Designing a minibinder against a YHS domain-containing protein

How does a small protein hold a surface that is partly oily and partly charged? This site on a YHS domain-containing protein mixes aromatic and aliphatic side chains with acids, bases and exposed loop backbone. A binder must cover the nonpolar parts while offering partners to the polar groups it takes away from water.

Target sequence: MARIKSTGKKLTLMAALLGTSFSLMAADIDMSVDDNDLAIKGYDPVAYFTDQGAVQGNPQFSATYKNAIYHFASGENRDQFKADPQAFAPQYGGYCAFGVAMGKKFETDPQAWKIEDGKLYLNLDKTVQQRWLEDTQGFIQDANTNWTSIKTVAADKL

Starting binder, 66 residues: QKREERFSPDQLERFNALVAAPGPNIPGYNPDNPESMSPETKKALKAYMQETHEKLMREFEEEDKQ

Predicted starting complex, target first:
């Protein structure tokens, strides 16, 4: 009997187990997600860059990143994200950029978005975003400093 | 363990009212032209916002315990 048959079966089983393991992990605390681990309320993170707009994703086009679930408007957008998630994922795990500058983890409005220096930033709402725009670079600098210490900390500890 | 702060409708209204309020009496504060503001003015503005928002967030925490 050929040794090749048993080797092929092992490889297939290992691949299936690895895929299953990834789909079962809950999102880390550094990711802003709903109770189903869905990021950005299902808005497409790639579309902000390609369409310059907030576009609702479709559950049939999905990917995970840091165990958070992202939806996309197309398979092409999903494939772009999977090739380089860090290029498209919102900064600070998708928490409010103003909030992180204040040392807090706030929810966000997918419509309150801004691309600044090639990076996606979300805010609690458009009212908070207007205050953030008064010193965008200053708030980004403060949020970058704070994020290293708060990313793994739950909101009720901040 | 709480993943993120989520505001009740009343809390969001009060938070946004604080955020939208006329700016503090800080020399050089100019919200209509932010790029005209000095580094000192921007630092004072951030300190003001930090202080006021921390106070409001503590109020929300006490309300959520009730």
């Amino acid at each position: 009997m050929a040794r090749i048959k048993s080797t092929g079966k092992k490889l297939t089983l290992m691949a299936a187990l690895l895929g299953t393991s990834f789909s079962l992990m809950a999102a880390d605390i550094d990711m802003s997600v709903d109770d189903n681990d869905l990021a950005i309320k299902g808005y497409d993170p790639v579309a902000y860059f390609t369409d310059q707009g907030a576009v609702q994703g479709n559950p049939q086009f999905s990917a995970t990143y840091k165990n958070a679930i992202y939806h996309f408007a197309s398979g092409e957008n999903r494939d772009q994200f999977k090739a380089d998630p860090q290029a498209f994922a919102p900064q600070y795990g998708g928490y409010c950029a103003f909030g992180v500058a204040m040392g807090k983890k706030f929810e966000t409005d997918p419509q309150a978005w801004k691309i600044e220096d090639g990076k996606l930033y979300l805010n609690l709402d458009k009212t908070v975003q207007q205050r953030w725009l008064e010193d965008t670079q200053g708030f980004i600098q403060d949020a970058n400093t704070n994020w290293t210490s708060i990313k793994t900390v739950a909101a009720d500890k901040l | 363990q709480k993943r993120e702060e989520r505001f009740s409708p009343d809390q969001l209204e009060r938070f946004n009212a604080l955020v939208a309020a006329p700016g503090p009496n800080i020399p050089g504060y100019n919200p209509d032209n932010p790029e005209s503001m000095s580094p000192e003015t921007k630092k004072a503005l951030k300190a003001y916002m930090q202080e006021t928002h921390e106070k409001l967030m503590r109020e929300f925490e006490e309300e959520d315990k009730q």

Every structure and binding outcome here comes from computation, and none from experiment. Each step makes one swap in the binder and compares it with the baseline, the best design so far.

Step 1. What happens when N16R puts a positive charge in the binder's first helix? Prediction: The variant ranks worse. Binder N16 hydrogen-bonds to target D125 and rests against target T127. Arginine might seem a natural partner for that acid, but the complex cannot be modelled reliably, perhaps because the position suits a shorter side chain.

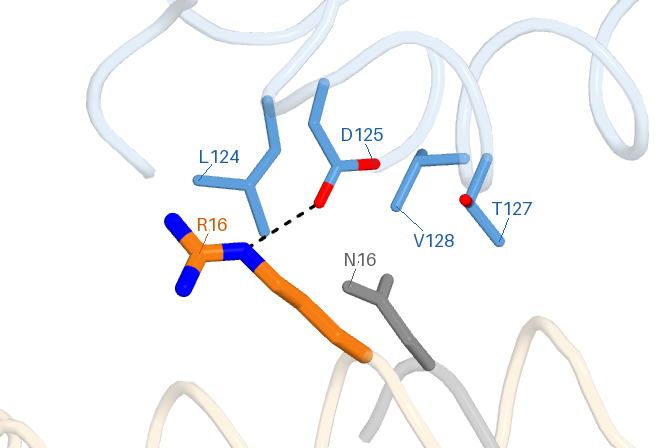
N16R near target L124, D125, T127 and V128, with the old side chain gray, the new one orange and target residues blue. Here and below, any dashes link polar atoms that lie close in one sampled model; the text counts only contacts that most of the models share.

Step 2. How does Q1M, a nonpolar swap at the binder's tip, fare? Prediction: It underperforms badly in silico. Binder Q1 lies against target A154, whereas the methionine variant has no dependable placement. That modest contact does not explain so large a drop.

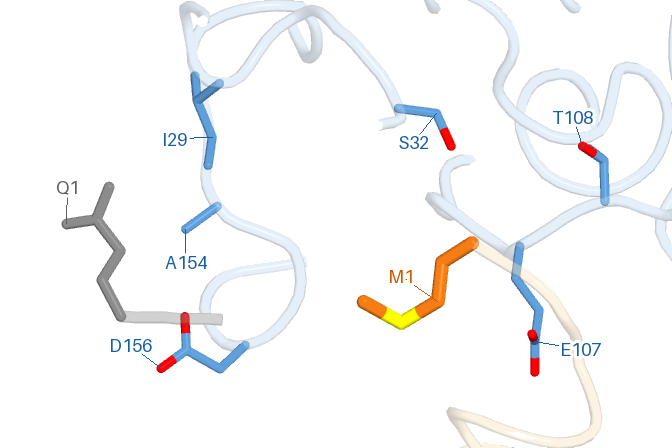
Q1M laid onto the baseline pose, near target A154 and D156.

Step 3. What does reversing a charge in the binder's opening loop, R6E, do? Prediction: Computed affinity is far lower. Binder R6 sits against target E107, and the variant's position is uncertain. Placing one acid beside another plausibly causes repulsion.

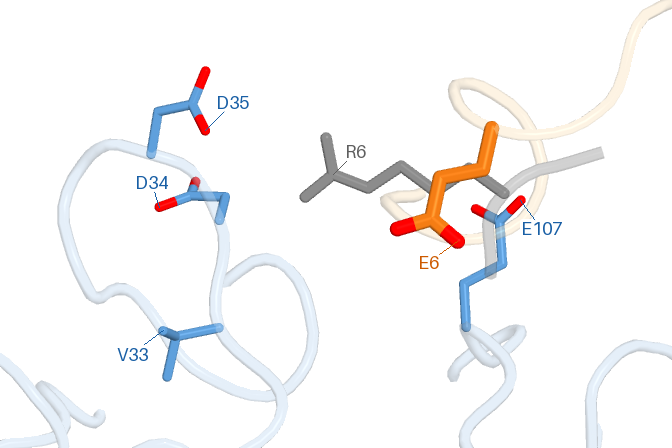
R6E overlaid on the baseline pose, with target D34, D35 and E107.

Step 4. What about M37Q, in the loop between the binder's helices? Prediction: It ranks far worse. Binder M37 only grazes target E134, yet the glutamine variant yields no trustworthy complex. The contacts leave this unexplained, though methionine may support the loop's own shape.

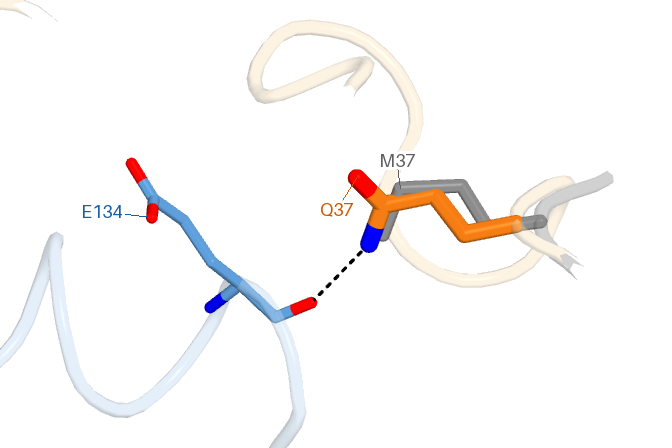
M37Q beside target E134.

Step 5. How does the site respond to a larger ring, F7W? Prediction: The swap is expected to impair binding severely. In the opening loop, binder F7 nestles against target F106 and L124, while its backbone hydrogen-bonds to target E107. No reliable arrangement emerges with tryptophan, which may be too bulky for this nonpolar patch.

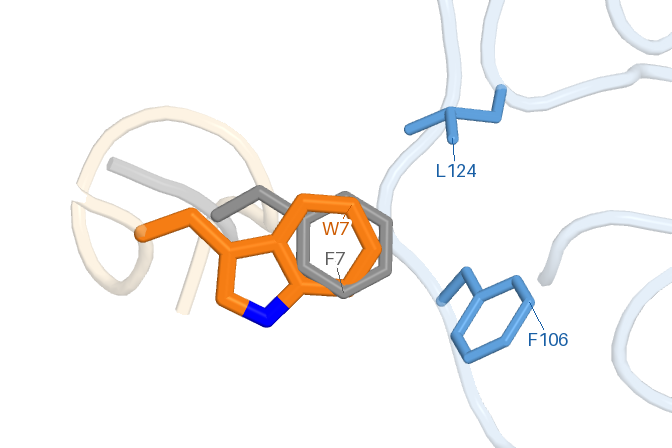
F7W superimposed on the baseline pose, with target F106 and L124.

Step 6. What if the tip takes a charged side chain, Q1K? Prediction: This variant ranks far worse. As with methionine, the contact with target A154 gives way to an uncertain model. Glutamine is preferred over both replacements, for reasons the contacts do not reveal.

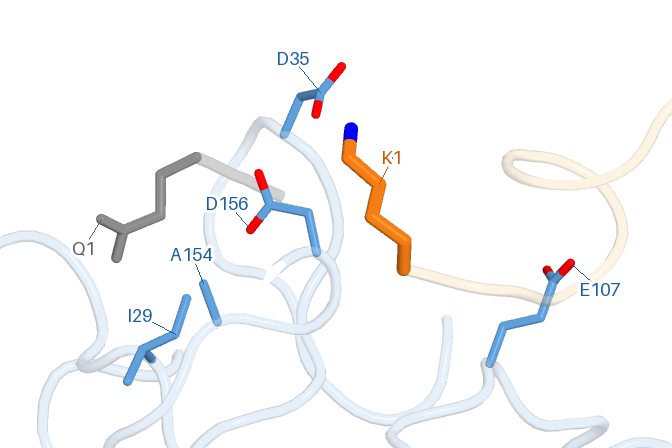
Q1K laid onto the baseline pose, near target E107, A154 and D156.

Step 7. Does lysine, N16K, behave differently from arginine? Prediction: It also underperforms in silico. The variant cannot be placed with confidence, so nothing visibly replaces the hydrogen bond to target D125. A long, flexible cation may fit less neatly than a compact amide.

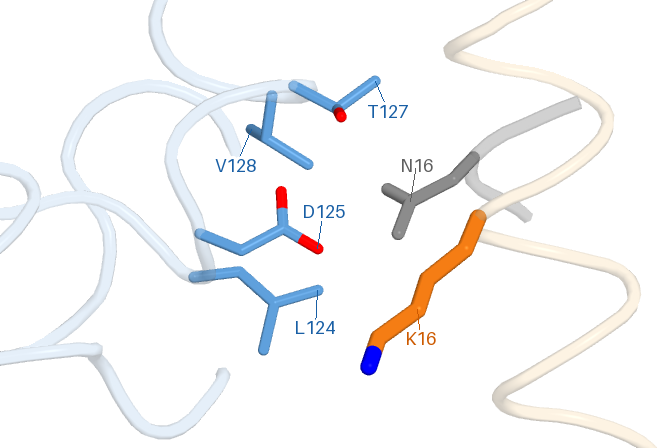
N16K among target L124, D125, T127 and V128.

Step 8. What follows when E5Y trades an acid for a ring in the opening loop? Prediction: The design ranks far better, and E5Y enters the baseline. Binder E5 touches target F106 and makes backbone hydrogen bonds with target K105 and E107. Tyrosine keeps the F106 contact and the K105 bond, but not the E107 bond. Elsewhere, binder E61 gains a salt bridge with target K104, and binder K2 loses a backbone hydrogen bond to target D156. An aromatic side chain probably suits the target's phenylalanine better, and it removes negative charge near an acid.

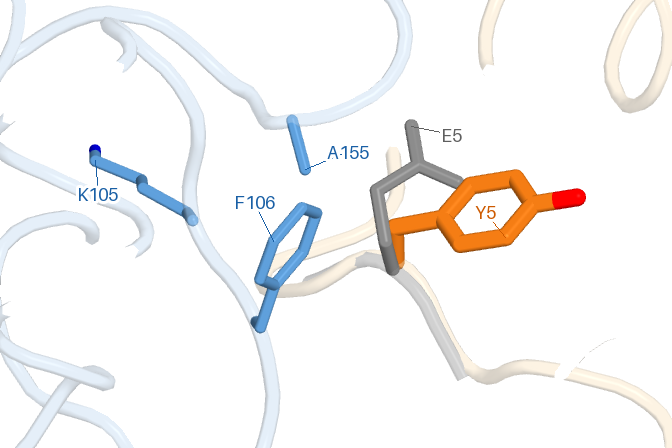
E5Y with target K105, F106 and A155.

Step 9. What does P34A do to the loop between the helices? Prediction: The ranking is about the same, so the baseline stays. Alanine leans on target E134 as proline does. The bridge from binder E61 to target K104 disappears, suggesting that it is not the main source of the previous gain.

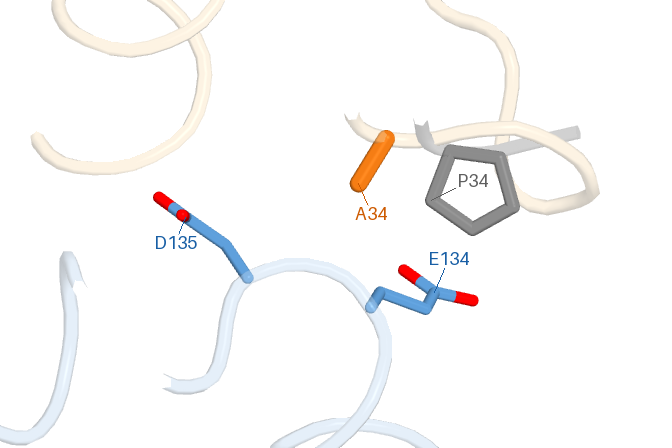
P34A near target E134 and D135.

Step 10. How does Y29R, in that same loop, compare? Prediction: Modelled affinity is essentially unchanged, and tyrosine stays. Binder Y29 hydrogen-bonds to target R131. Arginine instead forms a salt bridge with target E134 but approaches the positive R131, so attraction and repulsion may cancel.

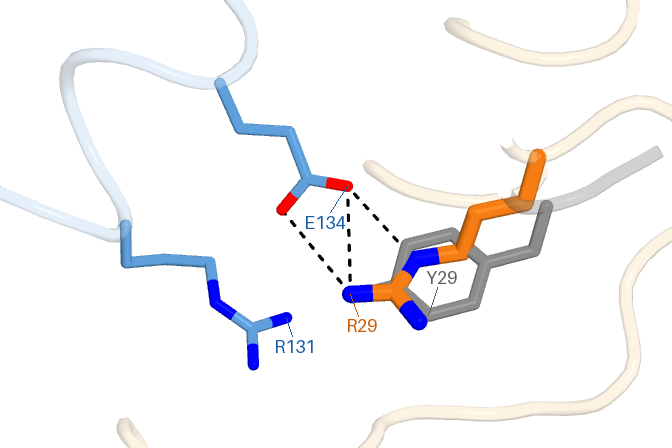
Y29R with target R131 and E134.

Step 11. What comes of K42N, a shorter, neutral side chain in the second helix? Prediction: Computed affinity is much lower. Binder K42 lies against target D135 and forms a salt bridge with it. The variant has no credible docking arrangement, and asparagine probably lacks the reach and charge that this acidic region favors.

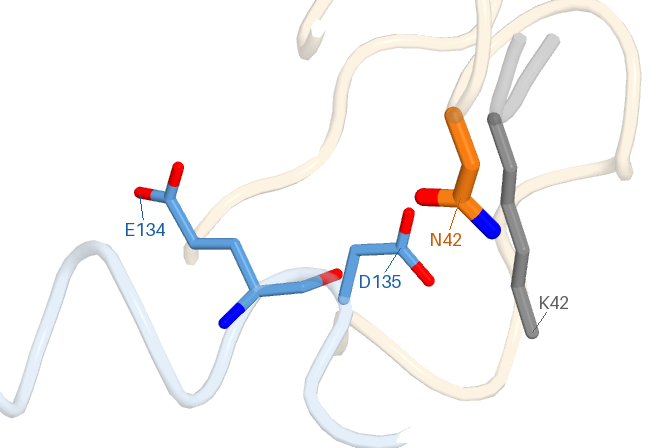
K42N near target E134 and D135.

Step 12. And F15E, a ring exchanged for an acid in the first helix? Prediction: It ranks far worse. Binder F15 fits against target F106, L124 and V128, while the glutamate variant finds no settled position. Burying a carboxylate among these nonpolar groups would cost it its water without supplying a partner.

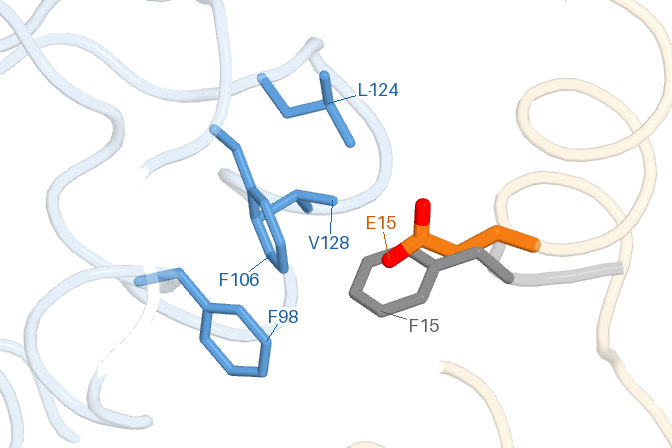
F15E overlaid on the baseline pose, among target F98, F106, L124 and V128.

Step 13. How does N16R fare now that the baseline carries E5Y? Prediction: It is again expected to impair binding. Arginine forms a salt bridge with target D125, replacing asparagine's hydrogen bond and giving up the contact with target T127. Binder L12 and M49 lose touch with target L124 and F139, respectively, and binder K42 loses its bridge to target D135. Accommodating the longer side chain seems to cost more than the new bridge returns.

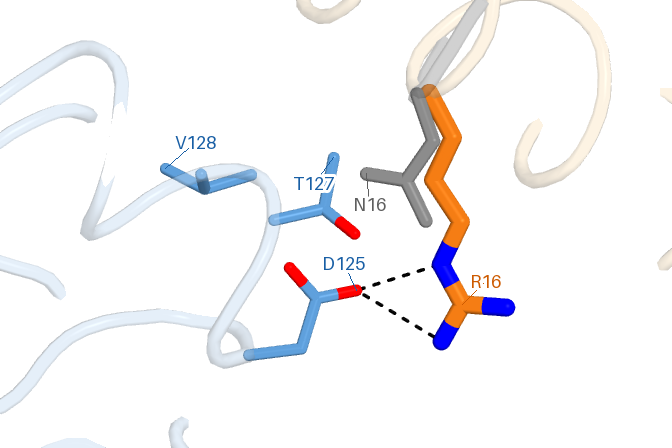
N16R with target D125, T127 and V128.

Step 14. What results from trimming an opening-loop acid, E4A? Prediction: It performs about equally in silico and is not kept. Alanine preserves the contacts with target Y95, F106 and E107. Losing the hydrogen bond to target S32 may be offset by less repulsion from E107. Binder M49 also parts from target F139.

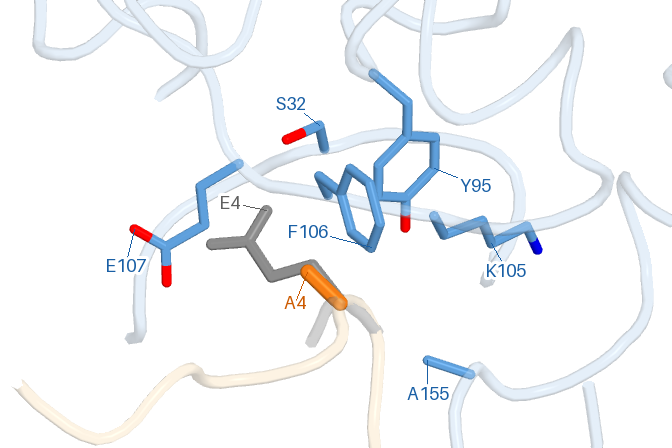
E4A near target S32, Y95, F106 and E107.

Step 15. What does a positive charge in the connecting loop, P34K, bring? Prediction: The variant ranks about level, and proline stays. Lysine keeps the contact with target E134 and adds a salt bridge to it. Meanwhile, target D135 switches its bridge from binder K42 to K46, and binder K2 loses contact with target D156. These changes appear to balance.

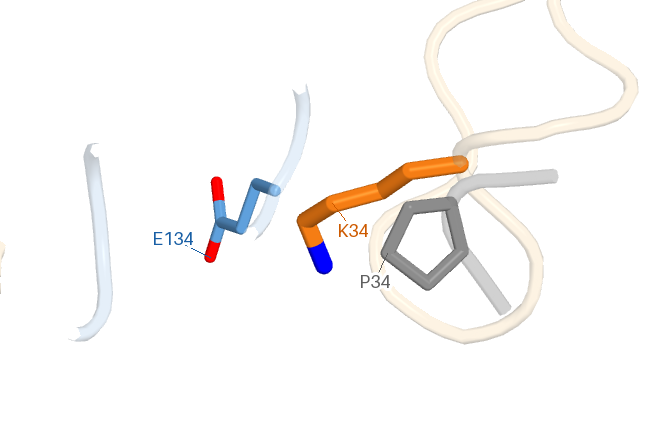
P34K beside target E134.

Step 16. What happens when F15Y adds a hydroxyl to the first helix's ring? Prediction: It outperforms the baseline in silico and is carried forward. Tyrosine retains the contacts with target F106, L124 and V128. Binder H53 shifts from target F98 to F106, and binder M49 leaves target F139. Unlike glutamate, tyrosine preserves the aromatic surface, but no new hydrogen bond appears, and the contacts do not clearly explain the gain.

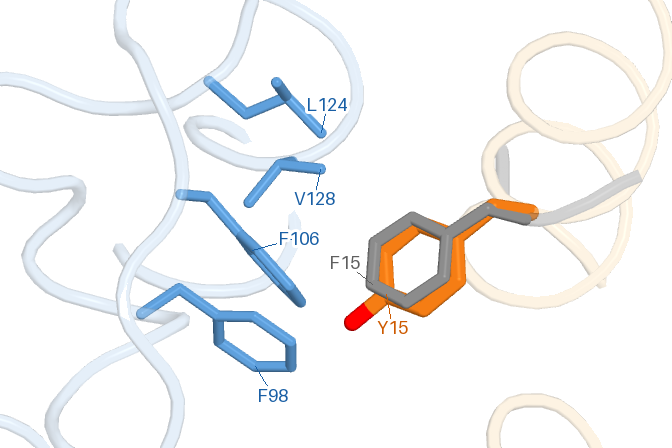
F15Y among target F98, F106, L124 and V128.

Step 17. Does exchanging one cation for another in the second helix, K46R, matter? Prediction: Modelled affinity is higher, and K46R joins the baseline. Binder K46 touches target F139 and bridges to target D142. Arginine keeps both interactions, adds a bridge to target D135 and reaches target G138, while binder M49 gains contact with target F98. The broad guanidinium group probably spans the acids better than lysine's amine.

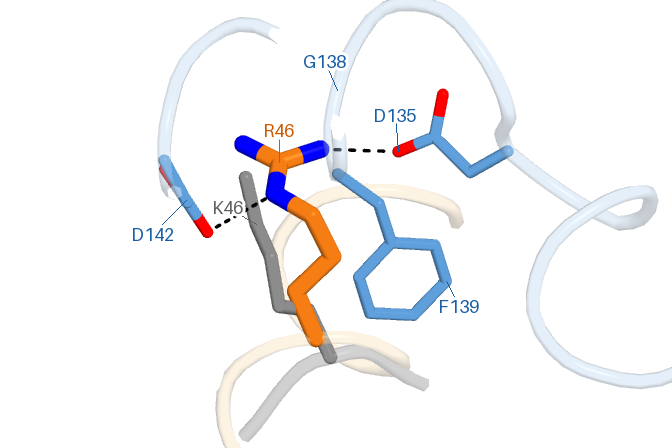
K46R with target D135, G138, F139 and D142.

Step 18. How does P34K compare with F15Y and K46R in place? Prediction: The ranking hardly moves, and the swap is not retained. Proline touches target E134, while lysine touches target L133 as well but forms no salt bridge. The extra contact seems to add little.

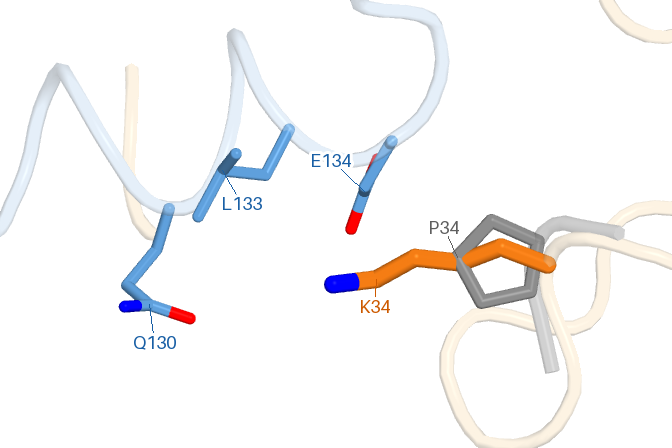
P34K near target Q130, L133 and E134.

The best design overall carries E5Y, F15Y and K46R, and it ranks far better than the start, with a confidently predicted interface.

Final sequence: QKREYRFSPDQLERYNALVAAPGPNIPGYNPDNPESMSPETKKALRAYMQETHEKLMREFEEEDKQ

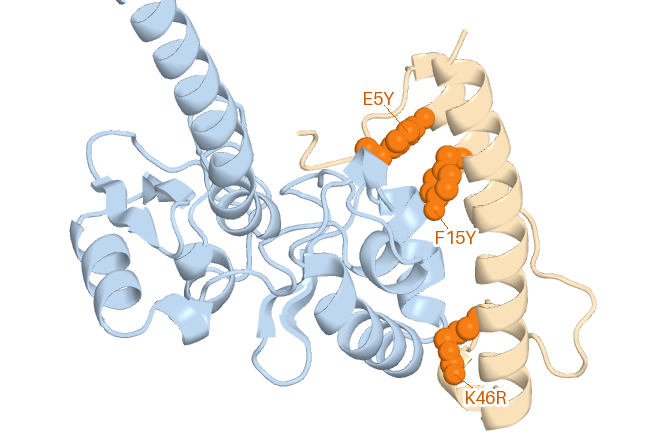
The whole final complex, with the target pale blue, the binder pale orange and the side chains changed by E5Y, F15Y and K46R as orange spheres.

So what does this target want from a binder? The predictions favor aromatic side chains around target F106, L124 and V128: tyrosine at binder positions 5 and 15, and phenylalanine at 7. They favor compact asparagine at binder position 16, facing target D125, and long cations, binder K42 and R46, toward the acidic patch of target D135 and D142. Backbone hydrogen bonds tie the opening loop to target K105 and A155. Binder positions 4, 29 and 34 tolerate the swaps tried, and a new salt bridge alone does not ensure a better rank.

The predictions argue against acids at binder positions 6 and 15, tryptophan at 7, long cations at 16 and asparagine at 42. They also favor keeping binder Q1 and M37, although the contacts do not show why.